Mutating a minibinder against a halobacterial ASCH domain-containing protein

The target was an ASCH domain-containing protein from Halobacteria.

Target sequence: MSDNEHREIKFADELVAPLLDGEKEATVRYDGFRGVGVGDTLLGTTTDGTPFAELEITRTATVLAVEAHDVIEVFGAKYSSTCPEDVIKSLNKHYDESIGPGTTVQVLVYEVQNRLDTNY

Starting binder: NNNNVILFGMSDEMYEKMMKDPGIREKFKEFIREIIEIAEKEGLKKAIEKAEELKEKLLKLLQ

Predicted structure:
Amino acid sequence: MSDNEHREIKFADELVAPLLDGEKEATVRYDGFRGVGVGDTLLGTTTDGTPFAELEITRTATVLAVEAHDVIEVFGAKYSSTCPEDVIKSLNKHYDESIGPGTTVQVLVYEVQNRLDTNY
Amino acid sequence: NNNNVILFGMSDEMYEKMMKDPGIREKFKEFIREIIEIAEKEGLKKAIEKAEELKEKLLKLLQ
Repeated sequence: MSDNEHREIKFADELVAPLLDGEKEATVRYDGFRGVGVGDTLLGTTTDGTPFAELEITRTATVLAVEAHDVIEVFGAKYSSTCPEDVIKSLNKHYDESIGPGTTVQVLVYEVQNRLDTNY
Repeated sequence: NNNNVILFGMSDEMYEKMMKDPGIREKFKEFIREIIEIAEKEGLKKAIEKAEELKEKLLKLLQ
């Protein structure tokens, strides 16, 4: 297991496998990641805090929530949403805040740098 | 600076009209690509100036 002091980034358990397979290459976050830059390494964890990968950030953007889907597409990153409304809906599920199209969010694009588990 | 800011400032109504028109949606994606390229090559200030210019073009398409 890595003992590095990398900032942790949590993913729903069901997203771990597609992330490790290269089928999920981006995430959108409402807060906490504004200062993350290209070249930073984040420690990907499951919902219970179990590390599963070190993720190198390859692109970042601070955008309006309504822009996030299309920005991810322009970056060429694989992501689950099919339209901007999917992103906004997902954000409203995860945060207590009312998130609208004009809410500022962070797009993070990453690559798996190191896998930290063998069961996925 | 590694962070890009892409802010169009459209009303919810105008954004919803754009989302229902595939041709205008493709123009929006082209504009995003252009803004990102400028941010990478010329910096954030120039990208914001270009975004304001491209916003006006997008609003005209939505008339």

Every structure and binding effect described here was computed rather than measured.

The first variant carried p.Lys29Asn in helix 2 of the binder. The starting design, which served as the reference, could not be placed reliably on the target, so Lys29 had no assignable partners. The predicted binding outcome was a loss. The variant could not be placed either, leaving no structural explanation.

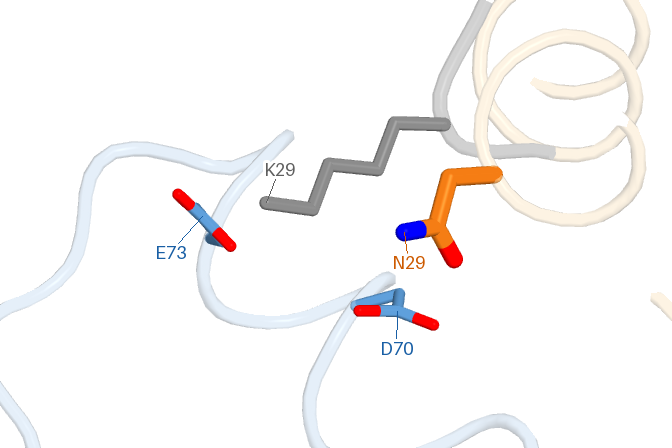
The p.Lys29Asn site with target Asp70 and Glu73, the old side chain in gray, the new in orange and target residues in blue. Here and below, any dashes link polar atoms that lie close in one sampled model; the description keeps to bonds found in a majority of the models.

With p.Asn3Leu, the change fell in the binder's N-terminal loop, where Asn3 likewise had no defined contacts. Taking it on improved predicted binding, and it became the reference. The binder now had a credible pose, with Leu3 against target Ala61 and Phe75 and its backbone hydrogen-bonded to that of target Thr62. Leucine probably supplied a hydrophobic anchor that held the loop along the target's strand.

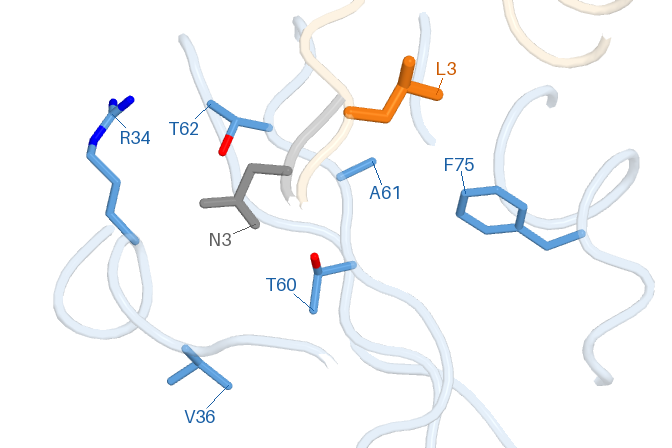
The p.Asn3Leu site with target Ala61, Thr62 and Phe75.

In the same loop, p.Val5Phe replaced a valine that touched target Val63 and shared a backbone hydrogen bond with target Thr62. As modelled, it appeared to impair binding. The pose became uncertain, perhaps because the loop, with its sequence at this stage, needed the β-branched valine to stay extended.

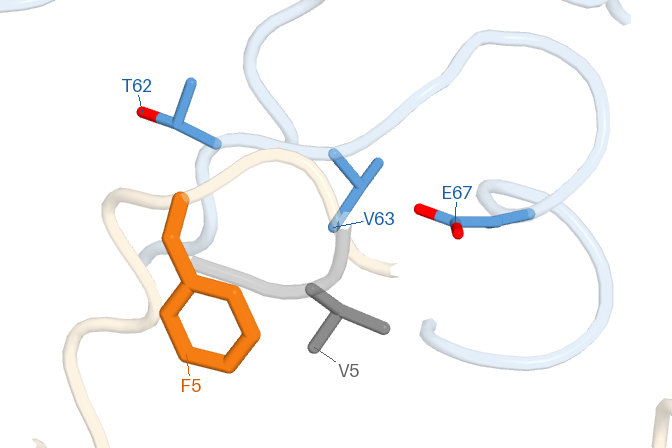
The p.Val5Phe variant laid onto the reference pose, with target Thr62, Val63 and Glu67.

The mutation p.Val5Tyr replaced that same valine beside target Thr62 and Val63. Interaction with the target was predicted to be disfavoured. Again no reliable pose emerged, suggesting that this version of the loop accommodated an aromatic ring poorly, with or without a hydroxyl.

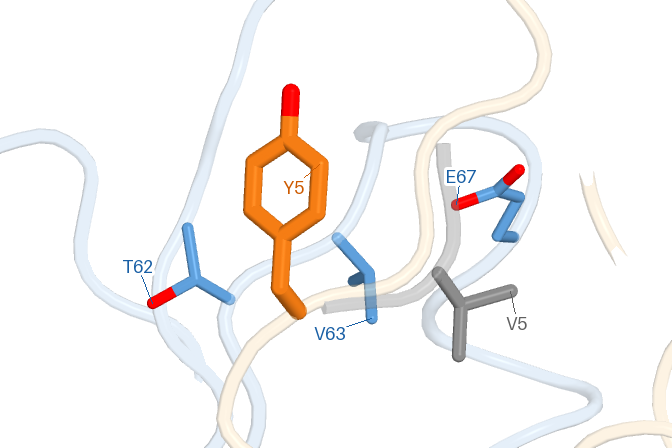
The p.Val5Tyr variant laid onto the reference pose, with target Thr62, Val63 and Glu67.

In helix 1, p.Met19Arg changed a methionine resting on target Val66 and Pro84. Against the reference, the computed outcome was a loss. The binder no longer settled into a clear position, plausibly because a charged guanidinium group suited this nonpolar patch badly.

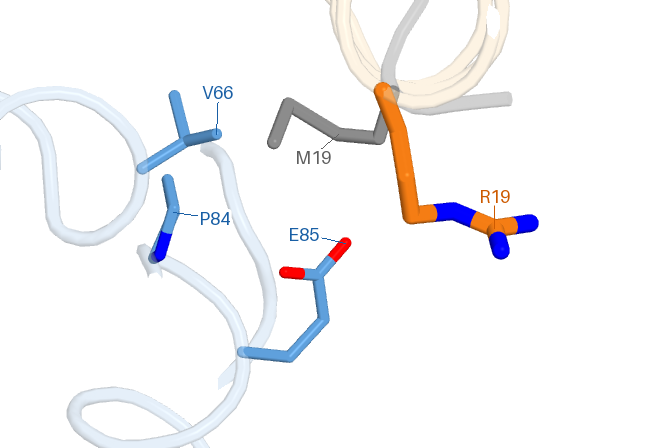
The p.Met19Arg site with target Val66, Pro84 and Glu85.

Earlier in that helix, p.Asp12Thr replaced an aspartate lying against target Pro101. Adopting it weakened predicted binding and left the placement doubtful. Aspartate often stabilizes the first turn of a helix, and threonine may have served less well, though the proline contact itself offered no explanation.

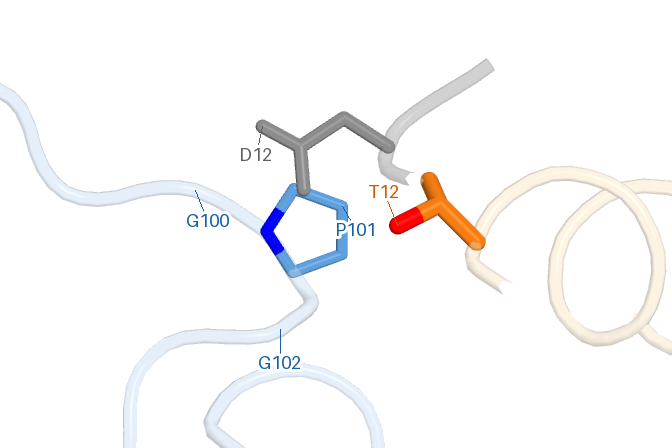
The p.Asp12Thr site with target Gly100, Pro101 and Gly102.

The loop mutation p.Leu7Ser altered a residue that leaned on target Glu67 and hydrogen-bonded to it through the backbone. In the model it appeared to impair binding. Ser7 only grazed the target, and the bond to Glu67 passed to binder Phe8. Binder Leu3 lost its backbone bond to target Thr62, while binder Tyr15 left target Leu64 and Pro101 for Pro84. The larger leucine had probably helped keep the loop in register.

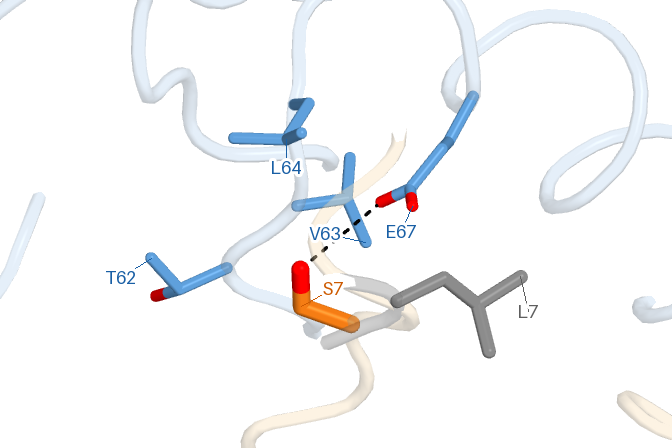
The p.Leu7Ser site, with the reference laid onto the new pose, beside target Thr62, Val63, Leu64 and Glu67.

Near the N terminus, p.Asn2Leu replaced an asparagine hydrogen-bonded to target Thr60. Under this variant, the predicted interaction was strongly disfavoured, and no dependable pose remained. Leucine's side chain cannot form hydrogen bonds, so the polar contact may have been important for securing this end of the loop.

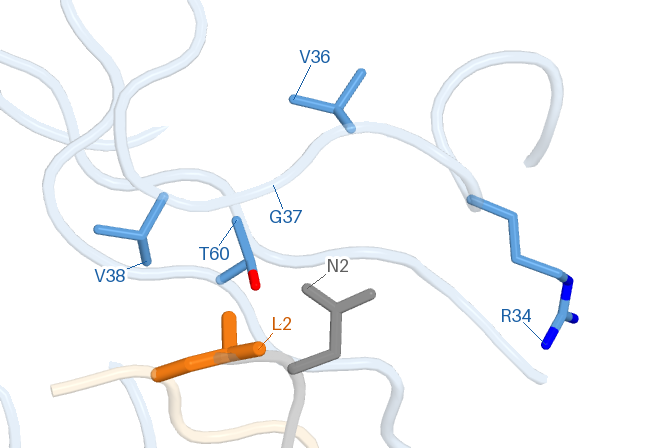
The p.Asn2Leu variant laid onto the reference pose, with target Arg34, Val36, Val38 and Thr60.

Both helices changed in p.Tyr15Asp+p.Arg25Gly. Tyr15 had covered target Leu64, Val66 and Pro101, while Arg25 had formed a salt bridge with target Asp70 and touched Pro84. The predicted outcome was a large loss, with no trustworthy placement. A carboxylate on a nonpolar surface, a missing salt bridge or a helix loosened by glycine could each have contributed, and the variant did not separate them.

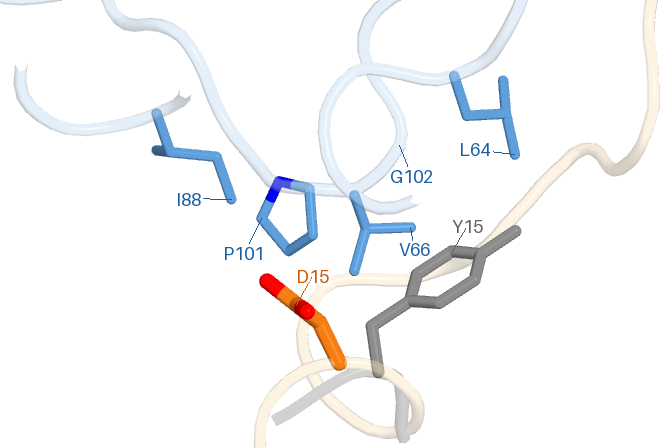
The p.Tyr15Asp site, with the variant laid onto the reference pose, beside target Leu64, Val66 and Pro101.

In helix 2, p.Phe28Lys exchanged a ring that lay over target Val66 and Glu67. The result was a steep fall in predicted binding and an unresolved pose. Although lysine might have paired with nearby acidic residues, nonpolar coverage of the target's helix seemed to matter more here.

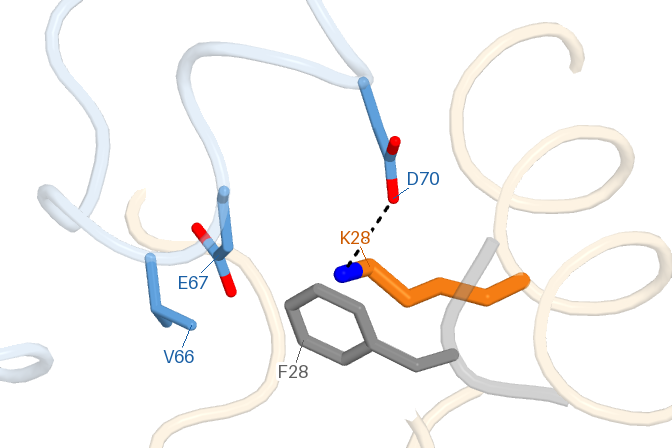
The p.Phe28Lys site with target Val66, Glu67 and Asp70.

The pair p.Ile6Pro+p.Tyr15Leu changed a loop isoleucine that only brushed target Leu64 and Glu67, along with the tyrosine over target Leu64, Val66 and Pro101. Modelled together, they appeared to enhance binding, and both entered the reference. Pro6 made no persistent contact, and Leu15 sat against target Pro101 and Gly102. Binder Met18 reached target Val66, which binder Phe28 left for target Asp70 and Val71. Proline may have stiffened the loop while leucine kept position 15 nonpolar, but neither could be credited alone.

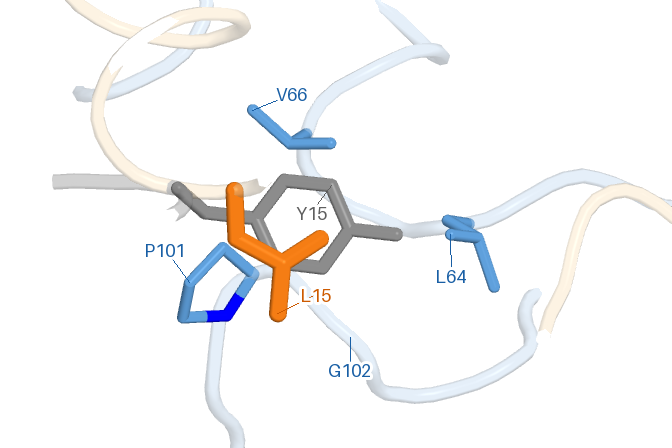
The p.Tyr15Leu site with target Leu64, Val66, Pro101 and Gly102.

Further along the loop, p.Gly9Pro replaced a glycine with no lasting target contact. Interaction was predicted to be strongly favoured, and the mutation was kept. Pro9 also stayed off the target, but binder Val5 gained contact with target Val63, and binder Leu7 shifted from target Glu67 to Val63 and Leu64. The benefit was probably indirect, with proline restricting a flexible backbone to shapes that fitted the strand.

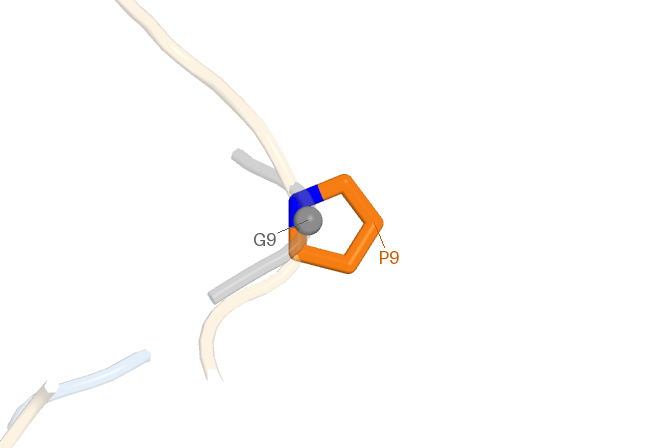
The p.Gly9Pro site, with no target residue near enough to be drawn.

In helix 1, p.Met18Leu swapped a methionine touching target Val66. Relative to the reference, the computed outcome was a large loss. Leu18 still touched Val66, and binder Ile36 gained contact with target Val74, so the contacts did not explain the drop.

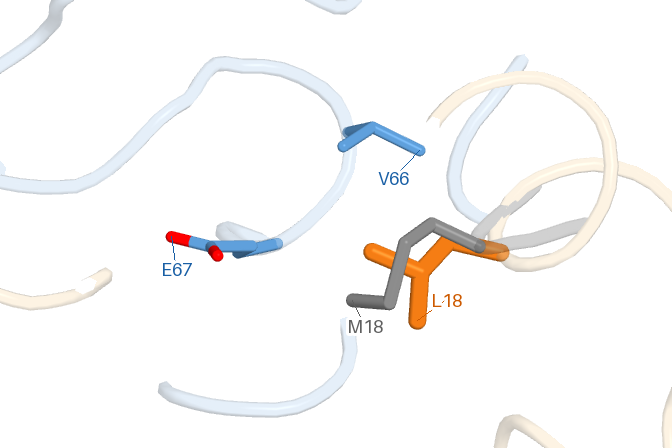
The p.Met18Leu site with target Val66 and Glu67.

The mutation p.Arg25Ile replaced the helix 2 arginine that paired with target Asp70 and lay against Pro84. Taking it on sharply reduced predicted binding. Ile25 found no stable partner, and binder Val5 and Leu7 lost their hold on target Val63 and Leu64, despite new contacts further along helix 2. Arginine's reach and charge probably helped orient the whole binder.

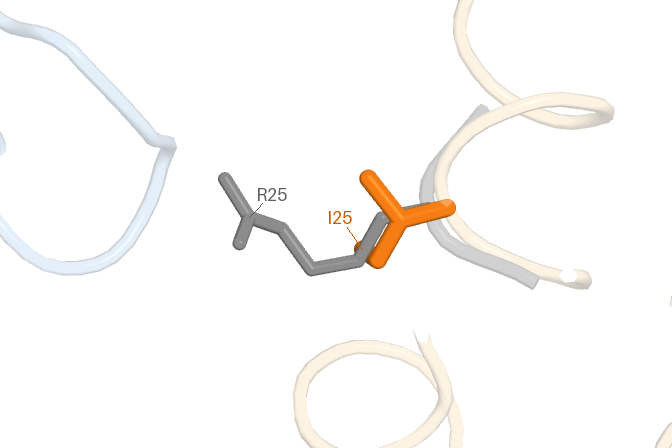
The p.Arg25Ile site, with the reference laid onto the new pose and no target residue near enough to be drawn.

Back in helix 1, p.Glu16Ile changed a glutamate that had no consistent contact with the target. As modelled, it appeared to enhance binding, and it was carried forward. Ile16 reached target Pro101, likely extending the nonpolar cover over its ring. The loop also adjusted, with Pro6 meeting target Leu64 and Leu7 returning to target Glu67, while some contacts with target Val63 and Phe75 were lost.

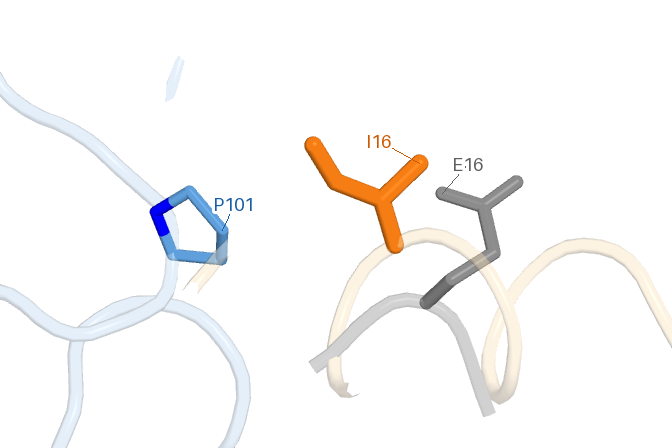
The p.Glu16Ile site with target Pro101.

A turn further on, p.Met19Lys replaced the methionine against target Val66 and Pro84. The predicted interaction was heavily disfavoured, and the binder could not be positioned with confidence. As with arginine, the likely cause was a charge facing a hydrophobic patch.

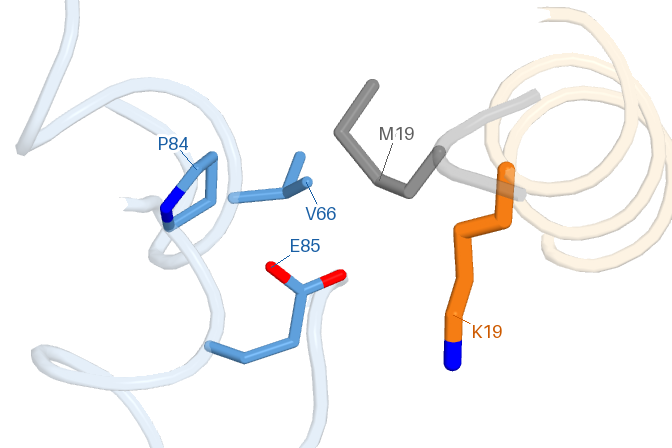
The p.Met19Lys site with target Val66, Pro84 and Glu85.

With p.Leu15Gln, an amide took the place of the leucine spanning target Val66 and Pro101. The predicted binding outcome was a large loss. Gln15 kept Pro101 and hydrogen-bonded to the backbone of target Gly102, but it gave up Val66, and binder Leu7 and Phe8 lost their backbone bonds to target Glu67. The new hydrogen bond apparently could not repay the lost hydrophobic contact and loop attachment.

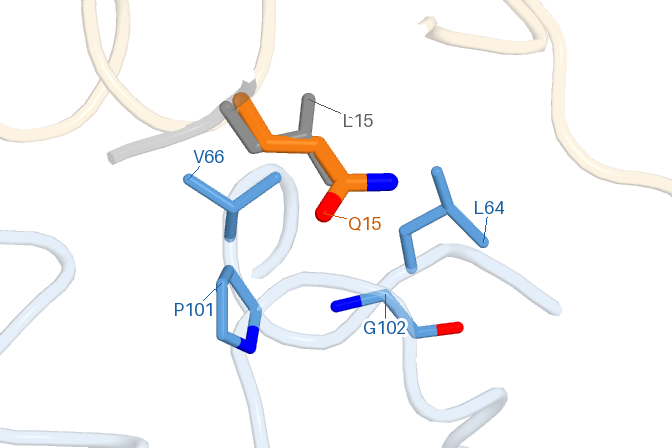
The p.Leu15Gln site with target Val66, Pro101 and Gly102.

The mutation p.Val5Phe then came up again, in a reference where Val5 only skimmed target Thr62 and Val63. Adopting it improved predicted binding, and it was retained. Phe5 formed a main-chain hydrogen bond with target Thr62, and binder Leu3 gained contact with target Val71. The ring had no clear target partner, so it may have acted through loop geometry. The intervening mutations, perhaps the prolines, had presumably changed what this position could accept.

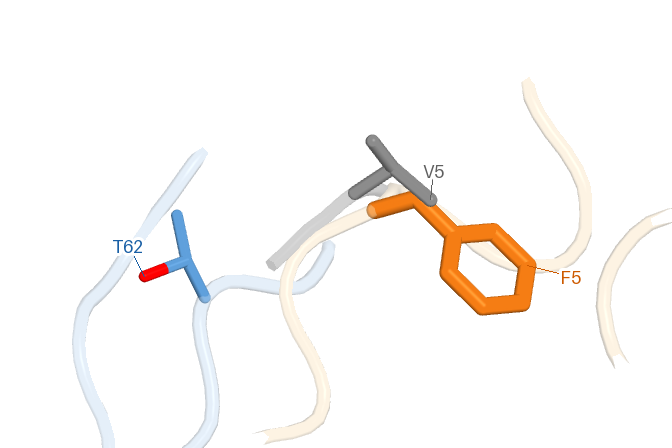
The p.Val5Phe site with target Thr62.

In p.Asn1Gln+p.Pro6Ile, the residues replaced were an asparagine loosely adjoining target Thr58, Arg59, Thr60 and Phe75, and the proline on target Leu64. The modelled pair appeared to impair binding. The pose shifted, with Gln1 bonding backbone to backbone with target Thr60 and Ile6 touching target Thr62, while binder Leu3 lost target Ala61, Val63 and Val71. Unseating that anchor probably outweighed the gains, though either mutation could have been responsible.

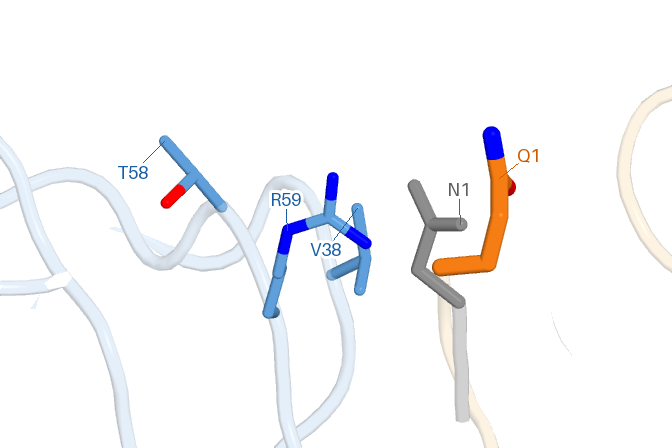
The p.Asn1Gln site with target Val38, Thr58 and Arg59.

The best design carried p.Asn3Leu+p.Val5Phe+p.Ile6Pro+p.Gly9Pro+p.Tyr15Leu+p.Glu16Ile. It had a confidently modelled interface and was predicted to bind far better than the start.

Final binder: NNLNFPLFPMSDEMLIKMMKDPGIREKFKEFIREIIEIAEKEGLKKAIEKAEELKEKLLKLLQ

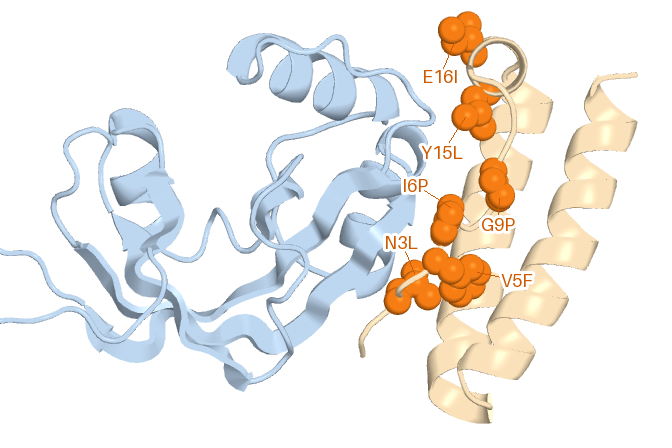
The final complex, with the target in pale blue, the binder in pale orange and side chains that differ from the start as orange spheres.

Overall, the predictions favoured a binder loop running along the target's strand, with backbone hydrogen bonds to target Thr60 and Thr62 and to the nearby Glu67. That loop did best with a polar Asn2, a hydrophobic Leu3 against target Ala61, Val63 and Val71, leucine rather than serine at position 7, and a proline at position 9 that needed no target contact. Phenylalanine at position 5 helped only in the later background.

On helix 1, they favoured keeping Asp12 and Met18, with nonpolar Leu15, Ile16 and Met19 covering the surface formed by target Val66, Pro84 and Pro101. On helix 2, they favoured Arg25 paired with target Asp70 and Phe28 over target Val66 and Glu67. Binder Ile32 and Ile36 also covered the target's helix around Val71, and binder Lys29 and Glu40 formed salt bridges with target Glu73 and Arg59, respectively, although of these only Lys29 was varied. The changes to avoid, by these predictions, were charged or strongly polar side chains at binder positions 15, 19 and 28, removal of Arg25, and loop changes that dislodged Leu3.